# Design review: a minibinder for a Synechococcus response regulator

The target is a two-component response regulator from an unclassified Synechococcus, possibly a single domain of the protein.

Target sequence: MLSCDSIQSTKAALMSANPILIVDDDPRIRSALQVELDELGISSCFFDNAFDLIDYASANPSAGIFVDLLLPQMNGIDCVKRLRLLGYKGCVFVCTSLCDGDIKKQALDAGATDYFVKSDLFNDLEKIVSSCFVSA

Starting minibinder, 92 residues: DAEVLRRFERLKRQIRSLLKSGDLSDRSRRTLRRLLRALGRIFAEFVARKARAGGDDDAEREALREFATEVILIEAAFRRPRRAIRRAAAAQ

In silico complex, binder last:
């Protein structure tokens, strides 16, 4: 059983830390995640396209990145490849509404830290986000 | 596919179970009923979109993807009333 000290340390780090970046072109998903992250006290920045996300991550610190698989113009796997090519070292998670073929292997091969169906992301959000800060 | 439908049915069962258990604030009860109606609406839309796809694999996949997204959004919205019910139980 984790102590209150362990929980308090994680929350303090989240409150003072660099933001979690999220790119998803569906405004409903962005709004739902904002509500959940606000409830947890987690700083976050949202993007509706991969290019703006990559520009921000290249110029600013961030604690981790969540990338929707299906994005217009540049899909989520290509976004991961670009981030890693540019030297991004943080956690990068690929997220999808619907599992489709052997996409997890492709995401991991591109350099993603992990791959989630969005249902699991919402269910385990605090745990997943906290892993970004603990691993640092 | 079958996983999305399983998540949909599980969510529906969870909401119905809370409504039957009976110790809910009026606000929580109203919210849960709204979510249950929303589940009915998105399923009806999914069935209609699939029928309009007429066997086109890409169109059927897109209908399933939208349905999966809508289930996820209702799952997320269900988290708040579930937390409120849990907090009320802990307070007493």
């Amino acid at each position: 059983m984790l102590s209150c000290d362990s929980i308090q340390s994680t929350k303090a780090a989240l409150m003072s830390a660099n933001p979690i970046l999220i790119v998803d072109d569906d405004p409903r998903i962005r709004s739902a995640l904002q509500v959940e992250l606000d409830e947890l006290g987690i700083s976050s920045c949202f993007f509706d396209n991969a290019f703006d996300l990559i520009d921000y991550a290249s110029a600013n610190p961030s604690a981790g990145i969540f990338v929707d698989l299906l994005l217009p113009q540049m899909n989520g796997i290509d976004c991961v490849k670009r981030l890693r090519l540019l030297g991004y070292k943080g956690c990068v998670f690929v997220c999808t509404s619907l599992c489709d073929g052997d996409i997890k292997k492709q995401a991991l091969d591109a350099g993603a830290t992990d791959y989630f169906v969005k249902s699991d992301l919402f269910n385990d959000l605090e745990k997943i986000v906290s892993s970004c800060f603990v691993s640092a | 596919d079958a996983e999305v439908l399983r998540r949909f049915e599980r969510l529906k069962r969870q909401i119905r179970s809370l409504l039957k258990s009976g110790d809910l604030s009026d606000r929580s009860r109203r919210t849960l009923r709204r979510l249950l109606r929303a589940l009915g609406r998105i399923f009806a839309e999914f069935v209609a979109r699939k029928a309009r796809a007429g066997g086109d694999d890409d169109a059927e996949r897109e209908a399933l993807r939208e349905f999966a997204t809508e289930v996820i959004l209702i799952e997320a919205a269900f988290r708040r009333p579930r937390r409120a019910i849990r907090r009320a139980a802990a307070a007493q």

The target's site combines hydrophobic residues (I29, L70, L98, F122), polar ones (S97, S119, N123) and charges (D26, R28, E36, E39, K118). The starting binder meets it with helix 3, plus R7 from helix 1. All structures and binding effects are computed rather than measured, and may be mistaken.

Each trial modifies the template, the best design so far, and is compared with it. Replacements are in the binder and, except at position 7, lie in helix 3.

## 1. R7Q/R65E/I85V

With R7Q/R65E/I85V, predicted affinity decreases. Binder position 65 keeps target L98 but loses L70, and Q7 only grazes target S119, where arginine had packed. Position 85 has no stable contact either way. Reduced packing may explain the decline, but the replacements cannot be separated.

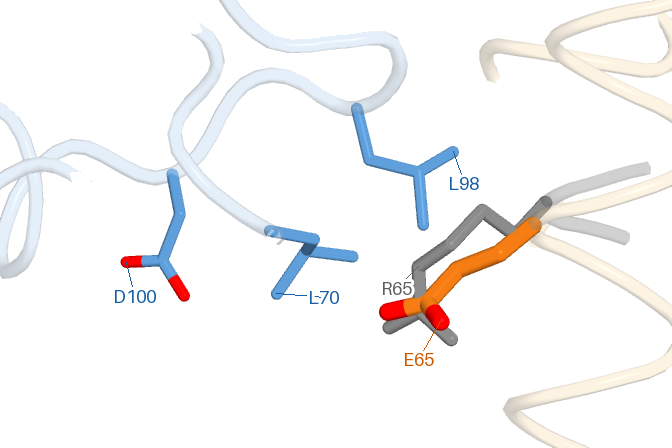
R65E beside target L70, L98 and D100, with the old side chain gray, the new one orange and target residues blue. Throughout, dashed lines are the polar contacts of just the one model drawn; some don't hold up in repeat predictions, and the text doesn't count them.

## 2. A68R

A68R ranks far lower. The alanine sits against target S97 and L98, whereas arginine retains only S97. Binder L64 also loses target L98, and binder T69 loses its hydrogen bond to target S97, suggesting that the long side chain displaces its neighbors.

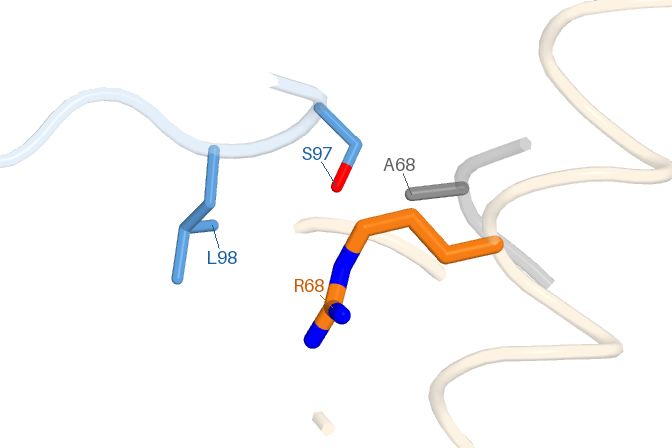
A68R with target S97 and L98.

## 3. L64P

Predicted affinity decreases with L64P. Leucine packs against target L98, which proline hardly reaches. Proline also lacks the backbone NH used in helical hydrogen bonding, so distortion may add to the cost.

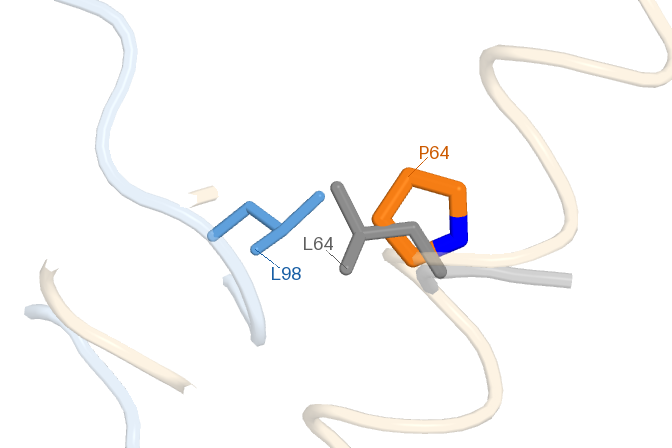
L64P beside target L98.

## 4. R7N/R79Y/R83I

R7N/R79Y/R83I sharply decreases predicted affinity. Binder R79 forms a salt bridge with target E36 and a hydrogen bond to the F122 backbone; tyrosine instead rests against target N123. R83I removes salt bridges to target E36 and E39, while R7N gives up target S119. Leaving the glutamates without these partners is a plausible cause.

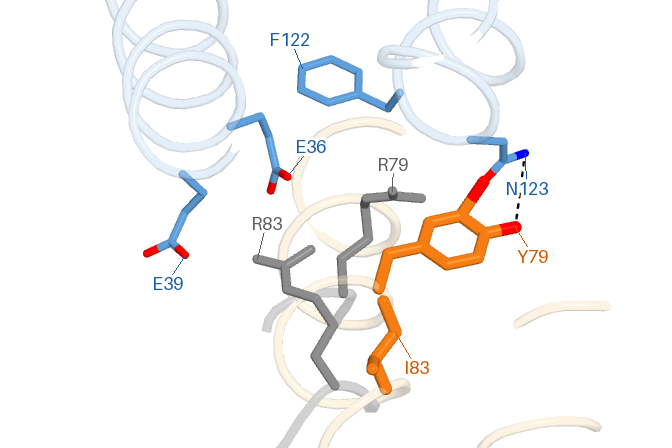
R79Y/R83I with target E36, E39, F122 and N123.

## 5. R7G/L73M/R83I

R7G/L73M/R83I ranks far below the template. Binder M73 keeps leucine's contacts with target R28 and I29 and adds A32, but positions 7 and 83 disengage. Binder E75 also shifts its hydrogen bond from target S119 to N123. The lost salt bridges at 83 may dominate; methionine's own effect is unknown.

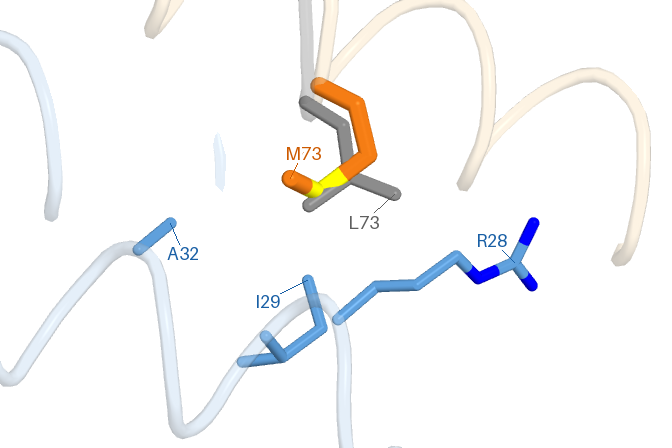
L73M with target R28, I29 and A32.

## 6. T69Q/I72Q/L73V

Predicted affinity decreases greatly with T69Q/I72Q/L73V. The original residues together cover target R28, I29, S97, K118, S119 and F122. The variant cannot be placed reliably, so its contacts are unknown. Two long polar side chains and a shortened hydrophobic one probably fit this central surface poorly.

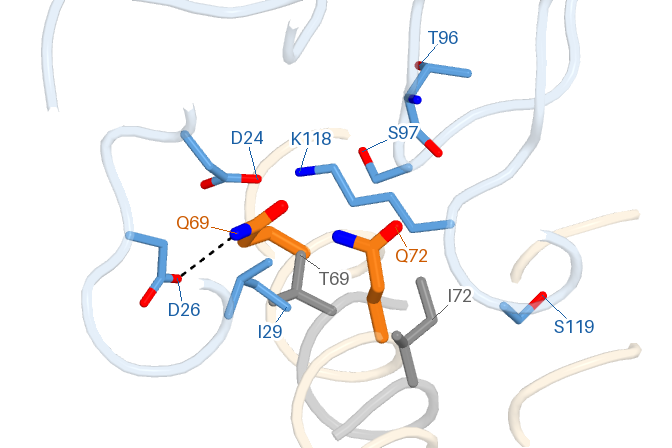
T69Q/I72Q near target residues including I29, S97, K118 and S119.

## 7. R61Y

R61Y leaves predicted affinity essentially unchanged, and the template stays. Both side chains lie against target L98, suggesting that an aromatic ring serves about as well here as arginine's hydrocarbon stem.

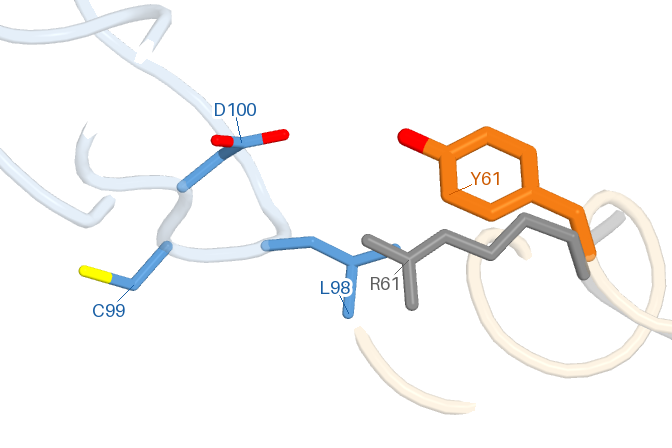
R61Y with target L98, C99 and D100.

## 8. L64F/E66D/R79V

L64F/E66D/R79V ranks much lower. Binder F64 still contacts target L98, but the shorter D66 loses the salt bridge to target R28. Binder V79 touches target E36 without arginine's salt bridge or its bond to the F122 backbone. New interactions, including binder E70 pairing with target R28, apparently fail to compensate.

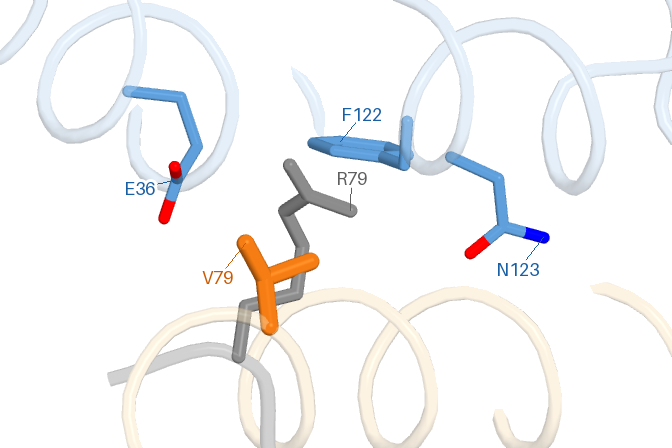
R79V with target E36, F122 and N123.

## 9. R65K/E66Q/R83L

R65K/E66Q/R83L brings a large decrease in predicted affinity. Binder K65 keeps target L70 but loses L98. The neutral replacements remove salt bridges from position 66 to target R28 and from 83 to target E36 and E39. Losing charge pairs at both ends of the interface likely contributes.

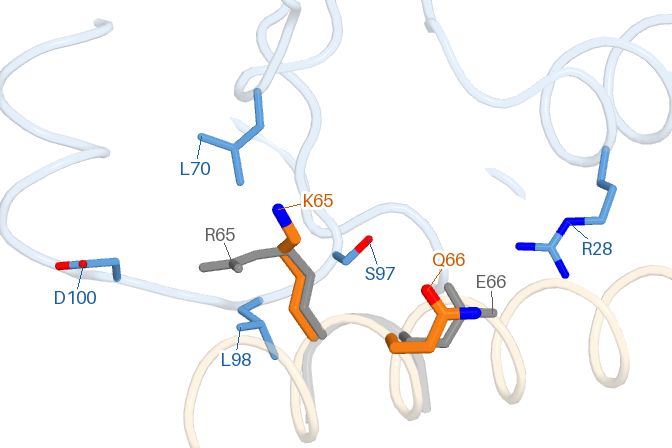
R65K/E66Q near target R28, L70 and L98.

## 10. R61E/A68P/E70L

The R61E/A68P/E70L variant ranks far lower. In the template, binder R61 and A68 contact target L98, A68 also meets target S97, and binder E70 brushes target R28. No dependable bound arrangement emerges for the variant. Proline may disrupt the helix, though its effect is not isolated.

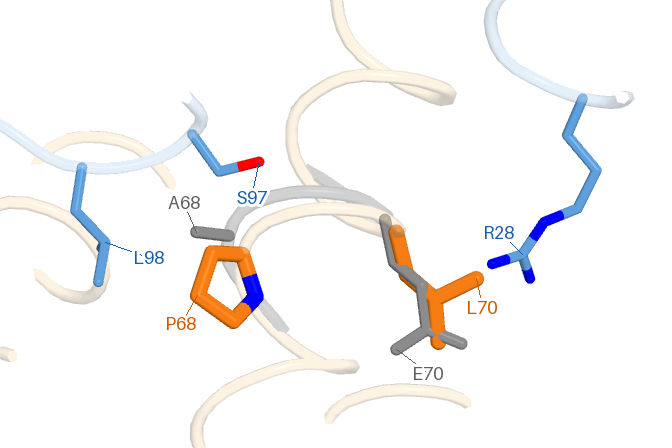
A68P/E70L with target R28, S97 and L98.

## 11. T69D

T69D alone greatly decreases predicted affinity. Aspartate preserves the hydrogen bond to target S97 but loses threonine's packing against target I29, and target R28 switches partners from binder E66 to E70. A carboxylate is probably costly beside this hydrophobic surface, where threonine offers a methyl group.

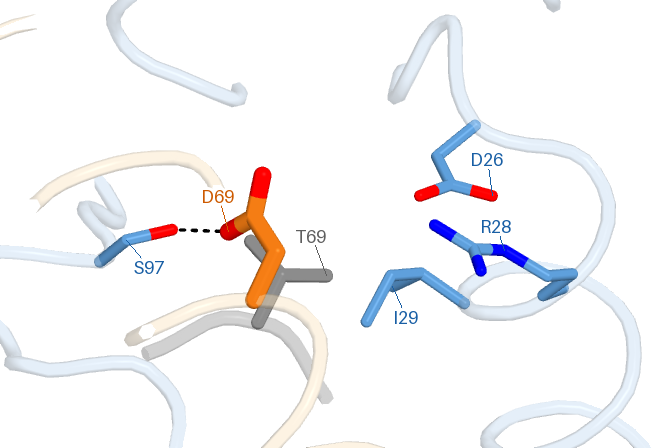
T69D with target D26, R28, I29 and S97.

## 12. A68T/I72W/A76V

A68T/I72W/A76V ranks much lower than the template. Binder positions 68 and 72 both lose target S97, although the tryptophan gains target I29 and binder V76 keeps target F122. Three enlarged side chains may crowd the interface.

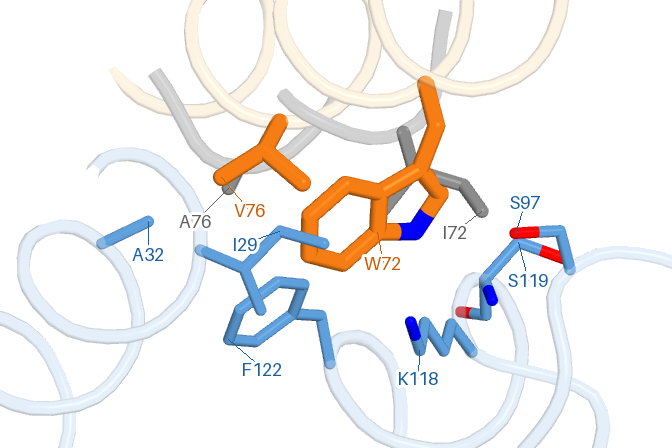
I72W/A76V near target residues including I29, S97 and F122.

## 13. I72V

I72V ranks about level with the template and is not adopted. Valine loses target S97 while retaining K118, S119 and F122, so isoleucine's extra reach appears dispensable.

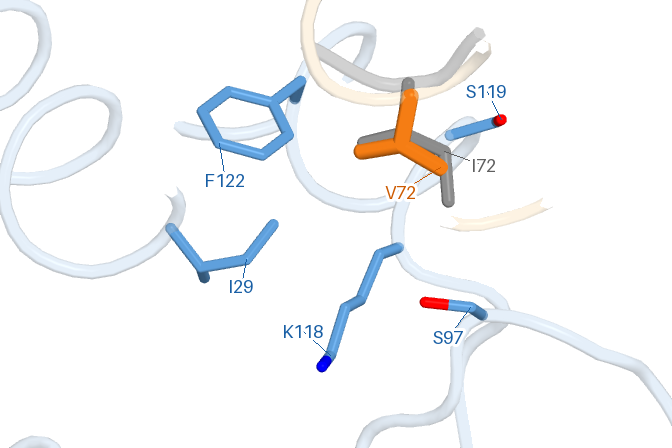
I72V with target I29, S97, K118, S119 and F122.

## 14. R80Q

Predicted affinity increases with R80Q, which enters the template. Arginine has no lasting target contact, and glutamine only skims target V35, so the contacts do not explain the gain.

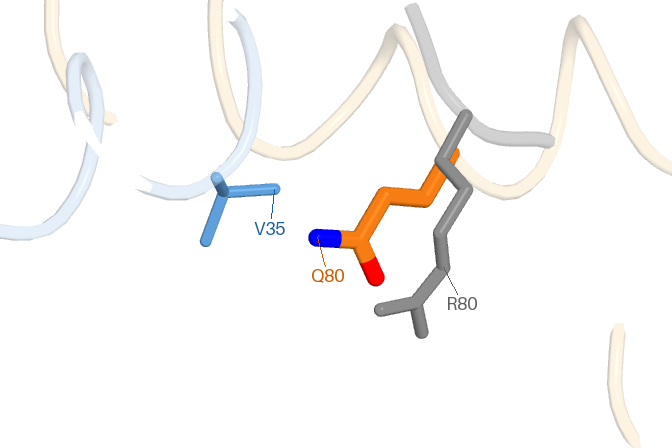
R80Q beside target V35.

## 15. I72T/A76V/P81V

I72T/A76V/P81V ranks higher, and all three replacements are carried forward. Binder T72 keeps target K118 and F122 but releases S97 and S119. Binder V76 adds target E36 to its F122 contact, while position 81 still makes no stable contact.

The surrounding polar network rearranges. Binder E70 pairs with target R28, and binder R7 trades packing for a hydrogen bond to target S119. Binder R79 exchanges its salt bridge with target E36 for a hydrogen bond to N123, and binder T69 loses its bond to target S97. No single replacement can take credit, but since A76V also appears in trial 12, it may be better accommodated with small residues at 68 and 72.

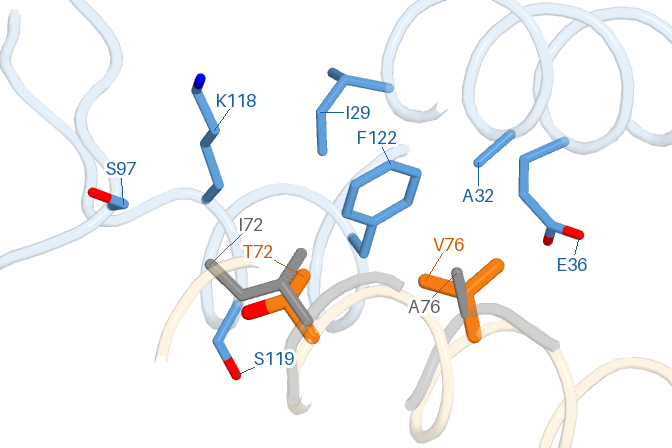
I72T/A76V near target residues including E36, K118 and F122.

## 16. Q80Y

Q80Y decreases predicted affinity. In the current template, binder Q80 hydrogen-bonds to target E36. Tyrosine keeps that bond and adds packing against target V35 and E36, but binder A68, E70 and T72 lose target L98, R28 and K118, respectively. The ring may gain local contact by shifting the rest of the helix.

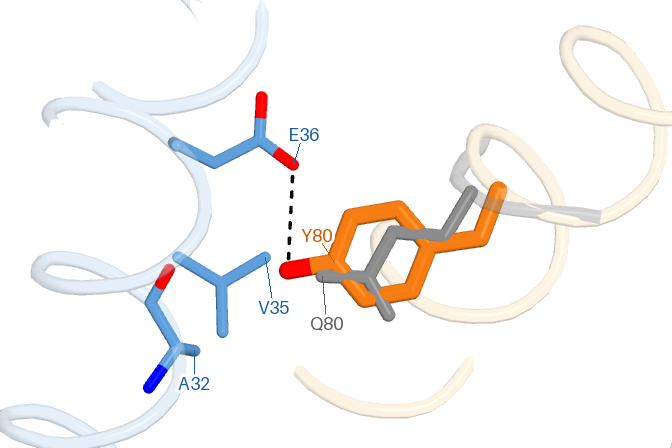
Q80Y with target A32, V35 and E36.

## Final design and target preferences

The best design comes from trial 15. It carries I72T/A76V/R80Q/P81V, ranks far above the start and has a confidently predicted interface.

Final sequence: DAEVLRRFERLKRQIRSLLKSGDLSDRSRRTLRRLLRALGRIFAEFVARKARAGGDDDAEREALREFATEVTLIEVAFRQVRRAIRRAAAAQ

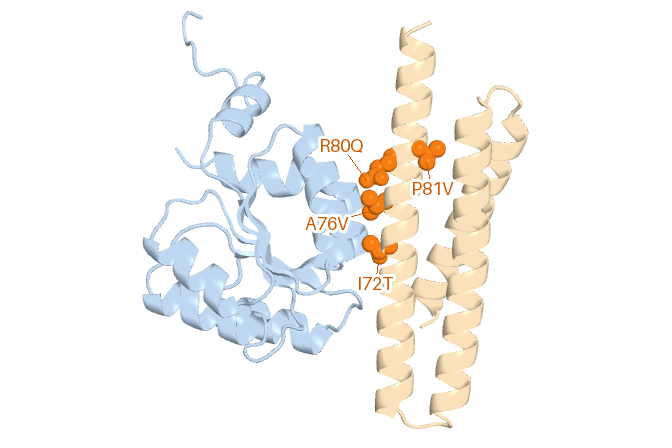
The final complex, with the target pale blue, the binder pale orange and side chains changed from the start as orange spheres.

The predictions favor an unbroken helix with compact central side chains. Binder L64, R65 and a small A68 cover target L98, while an uncharged T69 and hydrophobic L73 cover target I29. Against target F122, position 72 accepts isoleucine or valine, and the best design combines threonine there with V76.

Around this center, they favor complementary charges and hydrogen bonds: binder E66 and E70 opposite target R28, binder R83 opposite target E36 and E39, and binder R87 opposite E39. Binder R7 and E75 bond to target S119, binder R79 to target N123, and binder Q80 to target E36.

Single replacements argue against proline at 64, arginine at 68, aspartate at 69 and tyrosine at 80. Every variant replacing binder E66, R79 or R83 also ranks far lower, so the predictions favor keeping them, though each was changed only in combination.